The site on this bacterial ACT domain-containing protein poses a problem of mixed chemistry. Its strands and loops carry many arginines, lysines and glutamates, interspersed with exposed backbone and a few nonpolar side chains. A binder, here a nanobody, has to cover this surface while compensating the polar groups for the water they lose.

Target sequence: MPKTTQLTLTLESKPGVLAKISQALAGAGVNITAICAAETAGRGKIRMVVSDPARAKEALTAAKLRCGEEPALMVTLEDRPGALARVAEKLAAAKINIKCAYATTGGMGGSTTVVLSVSNVDKAASVLGV

Starting nanobody: QVQLQESGGGLVQAGGSLRLSCAASGRTISDYDVGWYRQAPGKERELVATIDDKGIPNYADSVRGRFTIARDNAKNTVYLQMNSLNPEDTAVYYCNAEREGGGFEPPTMYWGQGTQVTVSS

Co-folded model of the target and the binder:
């Protein structure tokens, strides 16, 4: 339930790549719920959660981009000081590494949505009671 | 510690094929993302192909359809099959293995020393 499919791409990091990805998804009617892009050595690593992973993969393939899937946690936190710290403390106590954390606004209801890419998604979900 | 050794370079005529190998030693790189880069004289090093830890490849436009990257985790080796070579593919080819750090540590990254590919017309 809080486990979600995260799409991952490892590809050349140069101007226009994110635009190409965004345009392909928009053309297929796929929303990007959350995205994180990082770079090392000219190689880009993109993680994202999208509204329709299967359609997203088709659109990316048509744009000659290959993506993988991996599980991640999508958690909704109170938008208050300390909310993320409590989650991070529980994961640290269970010796679960956070590889990447990225947030999007949770709207106007005083919450935020965080995607957690972690070393052990099943254990993380259990530890967090989700 | 990981050490990367490229091999398989050499001189080939245009239209020919070569297969590069990037053999890792020291420990397994099955959880690493691997990239093949090339650098021609007077040019910046560029990424030509990647393969992530799940075996998903991506390619630069200039080599798509001609080059194929593959990994063999049992042999701790990543390959670059290069077909339909042309003189513009002439470069030193490097492999790079990278793994993201956990807990906000820097990523771990290794480079090979490179292998020369020369394509004559």

All structures and outcomes here are computed, and none is measured. Residues are numbered sequentially along each chain, without an antibody numbering scheme. Mutations are always in the binder, and each candidate is built from and compared with the reference, the best design so far.

## Candidate 1: P57L

Binder P57, in CDR2, only grazes target R66. With leucine there, the candidate scores below the reference. L57 is just as marginal against R66, although binder I56 gains contact with target G68. The loop may benefit from proline's backbone restraint.

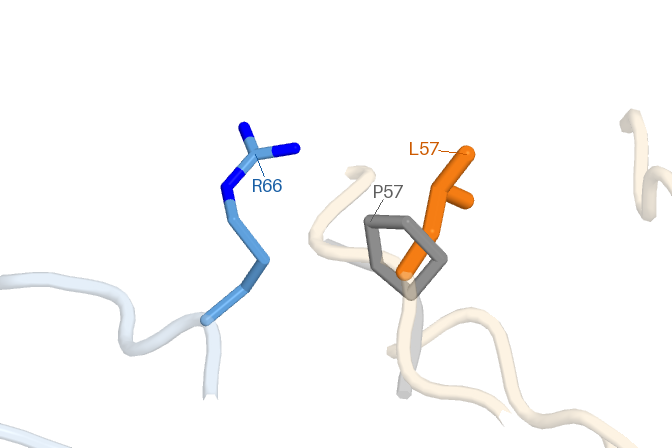
P57L beside target R66, with the old side chain gray, the new one orange and the target residue blue. Only one of the repeated predictions is pictured each time, with dashes for its possible hydrogen bonds; a bond that most other predictions lack is treated as absent in the text.

## Candidate 2: P57Q and E100Q

Glutamine replaces both P57, beside target R66, and CDR3 residue E100, which forms a salt bridge with target R47. The pair is predicted to be damaging. Q57 hydrogen-bonds to R66, but Q100 has no lasting partner. Losing the salt bridge, the proline or both could be responsible.

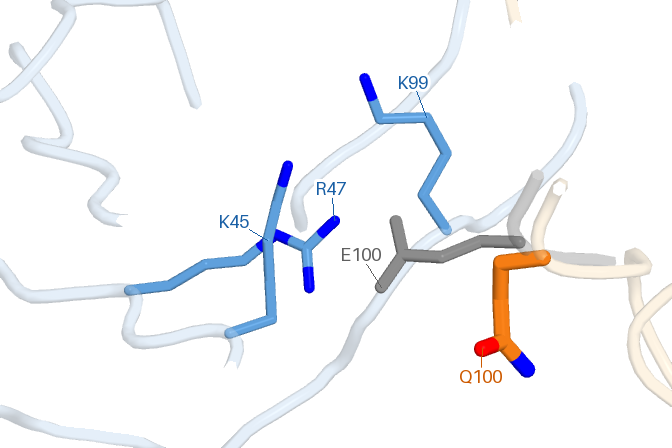
E100Q with target K45, R47 and K99.

## Candidate 3: G103L

In CDR3, G103 makes a backbone-to-backbone hydrogen bond with target I98. Leucine is predicted to be advantageous, and this candidate becomes the reference. L103 keeps the bond and also packs against I98, while binder E105 meets target N97. The added nonpolar contact probably outweighs binder T50 losing its hydrogen bond to target T10 and its packing with target R43.

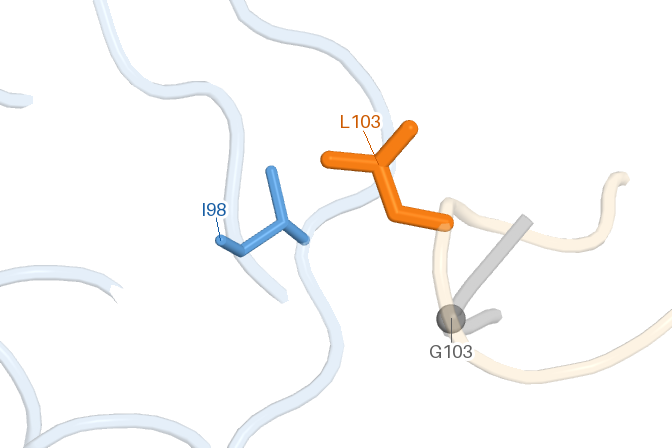
G103L next to target I98.

## Candidate 4: T50I and K54L

In CDR2, T50 rests on target T10, and K54 forms a salt bridge with target E70. The double mutant scores above the reference, and both mutations are carried forward. I50 touches target T10 and R43, while L54 and binder I56 lie against target G68. Broader packing seems to repay the lost salt bridge, though neither mutation can be credited separately.

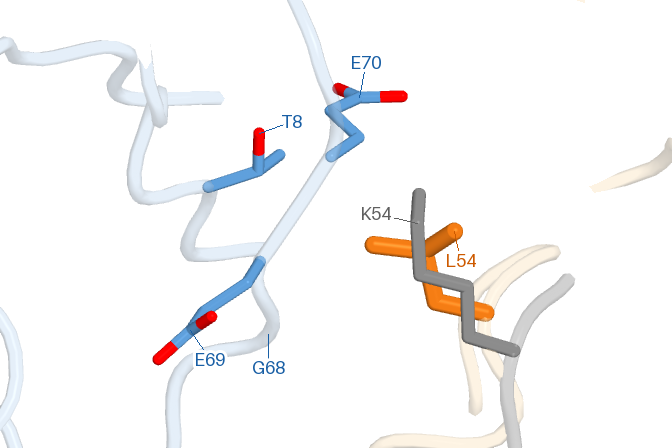
K54L with target T8, G68, E69 and E70.

## Candidate 5: I50E and F104N

I50 sits against target T10 and R43, and CDR3 residue F104 against target A92 and I98. This candidate scores far below the reference. The complex cannot be modelled reliably, so the new contacts are unknown. One possible cause is the cost of burying a carboxylate at position 50, even near an arginine.

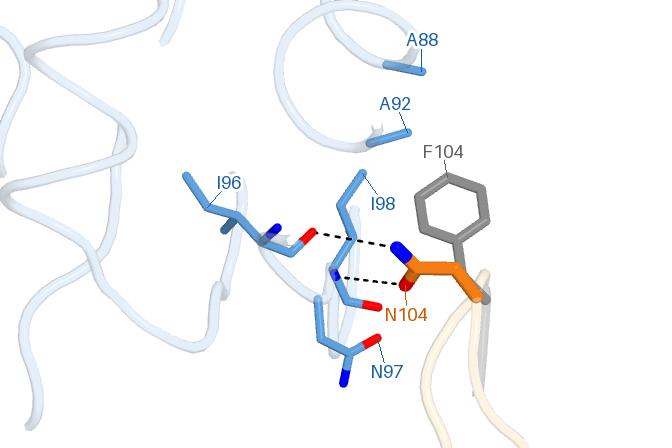
F104N with target A88, A92, I96, N97 and I98.

## Candidate 6: N58T

CDR2 residue N58 hydrogen-bonds to the backbone of target T10 and R66 and packs against target L11 and R66. Threonine is predicted to be severely damaging. It keeps the T10 bond and the L11 contact but loses R66 altogether. The longer amide of asparagine probably bridges two target segments that a single hydroxyl cannot span.

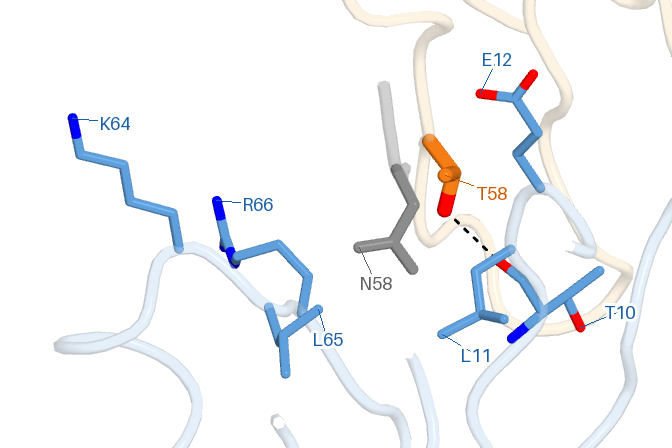
N58T among target T10, L11, E12, K64, L65 and R66.

## Candidate 7: I50M and N96W

Both positions meet target R43: I50 packs against it and target T10, and N96 in CDR3 hydrogen-bonds to it. Mutating the two puts the candidate far below the reference. M50 additionally reaches target L11, and W96 touches R43 without a hydrogen bond, while binder N58 stops packing against target R66. Crowding around R43, or the loss of its polar partner, may explain the drop.

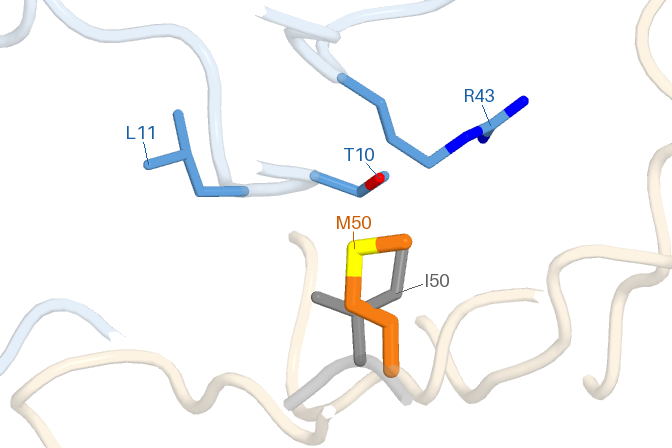
I50M with target T10, L11 and R43.

## Candidate 8: D53Y and E98V

D53 in CDR2 has no consistent target contact, whereas E98 in CDR3 touches target T40 and forms a salt bridge with target R43. Together the mutations are predicted to be advantageous, and both enter the reference. Y53 packs against and hydrogen-bonds to target E70, which binder L54 now also touches, and V98 lies against R43. The gain may come from engaging E70 while R43 keeps other polar partners, but the two contributions are not separated.

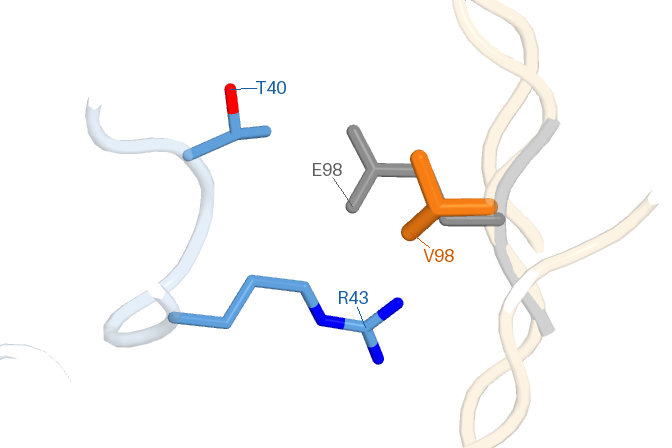
E98V beside target T40 and R43.

## Candidate 9: E105Q

CDR3 residue E105 leans on target N97. Glutamine is predicted to be tolerated, and the reference stays unchanged. Q105 only brushes N97, and binder F104 loses its packing with target A92 and I98. This suggests that these contacts contribute little.

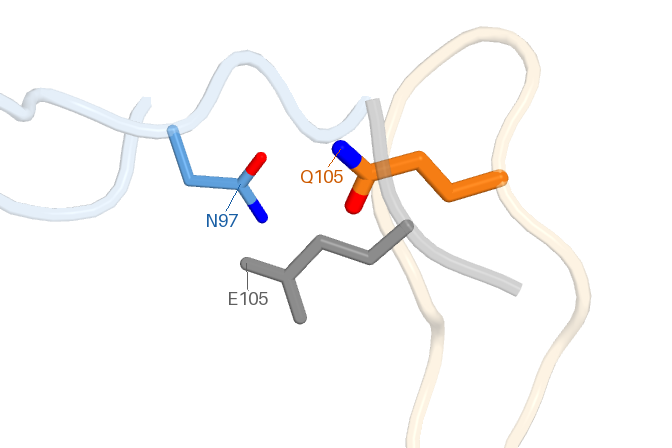
E105Q near target N97, with the old binder laid onto the new pose.

## Candidate 10: Y53D and T108S

Y53 engages target E70, while T108 in CDR3 makes no regular contact. The candidate scores below the reference. Neither new residue finds a lasting partner. The likelier cause is the lost tyrosine, with an acid now near E70, although an indirect effect of T108S remains possible.

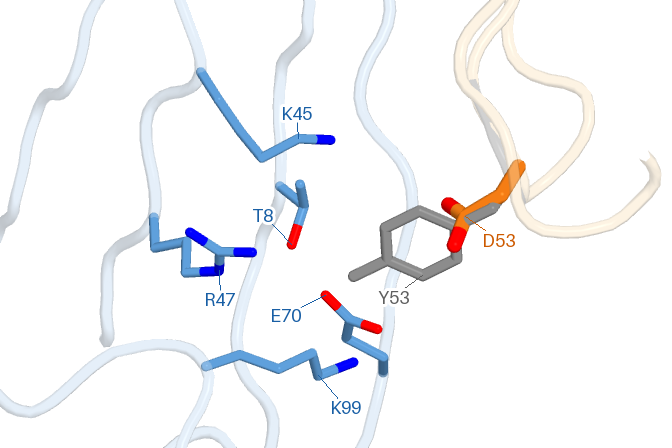
Y53D with target T8, K45, R47, E70 and K99.

## Candidate 11: D33Q and D52N

D33 in CDR1 has a salt bridge with target K45 and a backbone hydrogen bond to target R43, and D52 in CDR2 touches target T10. Replacing both acids with amides is predicted to be highly damaging. No dependable binding geometry emerges. Negative charge near K45 may be important, but the effect cannot be assigned to one position.

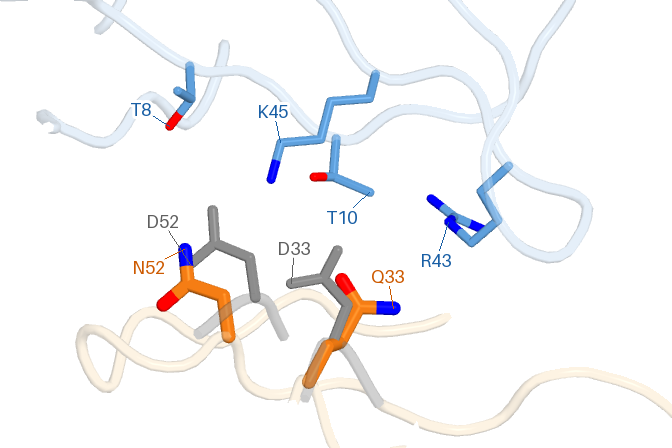
D33Q and D52N with target T8, T10, R43 and K45.

## Candidate 12: D52T

Here D52, which lies against target T10, changes alone. The result scores below the reference. T52 hardly reaches T10, binder Y53 loses target E70, and the salt bridge to target K45 passes from binder D33 to E100. Binder E46 also comes close to the like-charged target E12. Aspartate at 52 therefore seems to help position its neighbours.

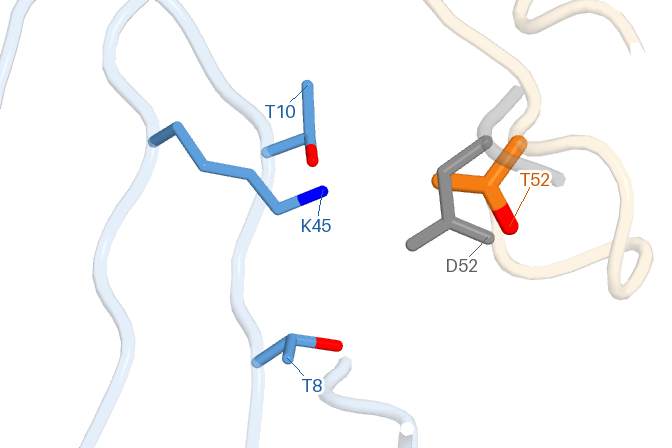
D52T with target T8, T10 and K45.

## Candidate 13: F104D

In the current reference, F104 covers a nonpolar patch formed by target A88, A92 and I98. The aspartate variant scores about level with the reference and is not adopted. D104 only skims target I96 and N97. The contacts do not explain why losing the aromatic packing costs so little.

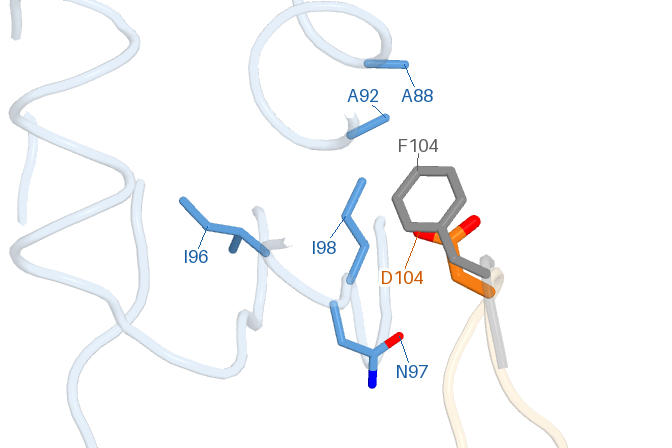
F104D with target A88, A92, I96, N97 and I98.

## Candidate 14: I50T and L103G

Two positions revert to their starting residues: I50, which touches target T10 and R43, and L103, which touches target I98. The combination is predicted to be damaging. T50 hydrogen-bonds to the T10 backbone and still meets R43, while G103 keeps only its backbone bond. Binder D61 also loses a salt bridge with target K14. Reduced nonpolar packing is a plausible cause, consistent with candidate 3.

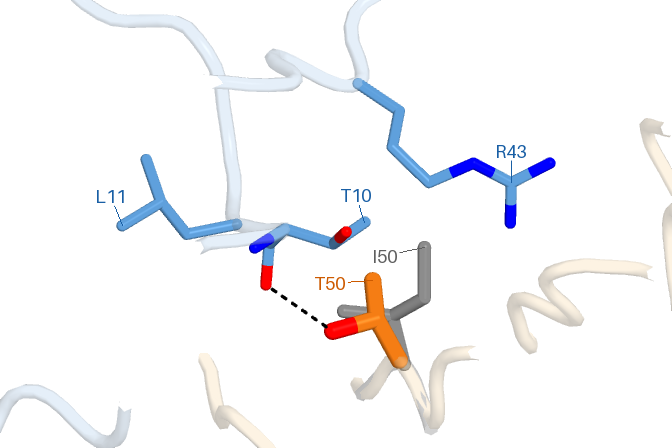
I50T with target T10, L11 and R43.

## Candidate 15: I56S and L103A

I56 in CDR2 lies along target R66, C67 and G68, and L103 against target I98. The smaller pair is predicted to be tolerated, leaving the reference in place. S56 hydrogen-bonds to the backbone of C67 and G68, and binder D52 gains a hydrogen bond to target T10. A103 retains the backbone bond to I98 without the packing. The new polar contacts may offset the lost nonpolar ones.

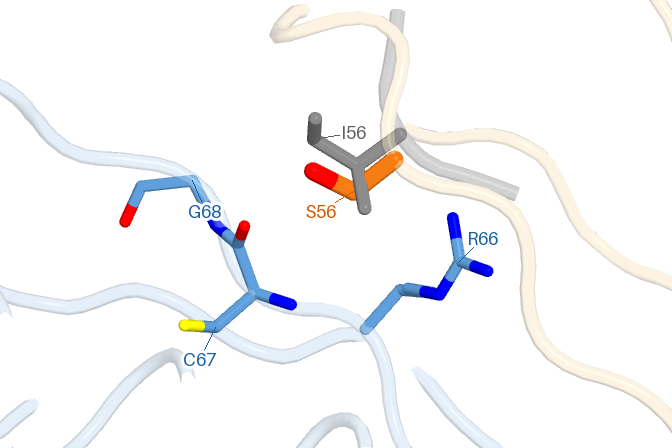
I56S along target R66, C67 and G68.

## What the predictions favor

The best design is candidate 8, which carries T50I, D53Y, K54L, E98V and G103L. It scores far above the starting nanobody, and its interface is predicted with confidence.

Final sequence: QVQLQESGGGLVQAGGSLRLSCAASGRTISDYDVGWYRQAPGKERELVAIIDYLGIPNYADSVRGRFTIARDNAKNTVYLQMNSLNPEDTAVYYCNAVREGGLFEPPTMYWGQGTQVTVSS

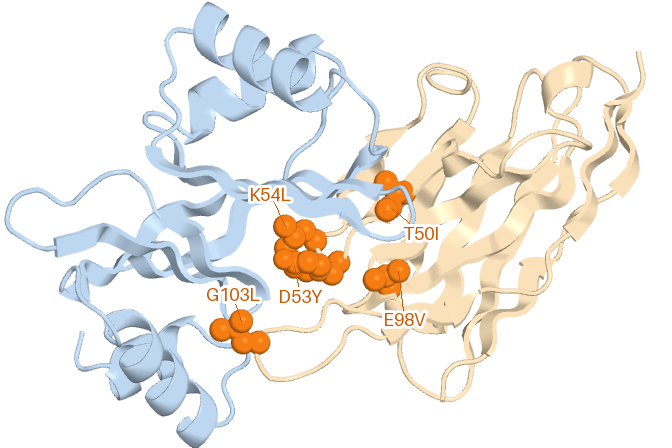
The final complex, with the target pale blue, the binder pale orange and the side chains that differ from the start as orange spheres.

The predictions favor a set of polar anchors with packing around them. The clearest anchor is binder N58, whose amide links the backbone of target T10 and R66. Aspartates at binder 33 and 52 are favored near target K45 and T10. Binder N96 and E100, which meet target R43 and R47, also look worth keeping, though the evidence comes from paired mutations.

For packing, the predictions favor leucine at binder 103 against target I98. They also favor two binder pairs: I50 with L54, against target T10, R43 and G68, and Y53 with V98, against target E70 and R43. Each pair gives up a salt bridge, so a charged target residue need not always face an opposite charge. Binder positions 104 and 105 accept the single polar substitutions tried, and serine at 56 is tolerated alongside alanine at 103.

The binder changes to avoid, according to the predictions, are threonine at 52 or 58, replacing P57, neutralizing 33 and 52 together, enlarging 50 and 96 together, and combining an acid at 50 with asparagine at 104.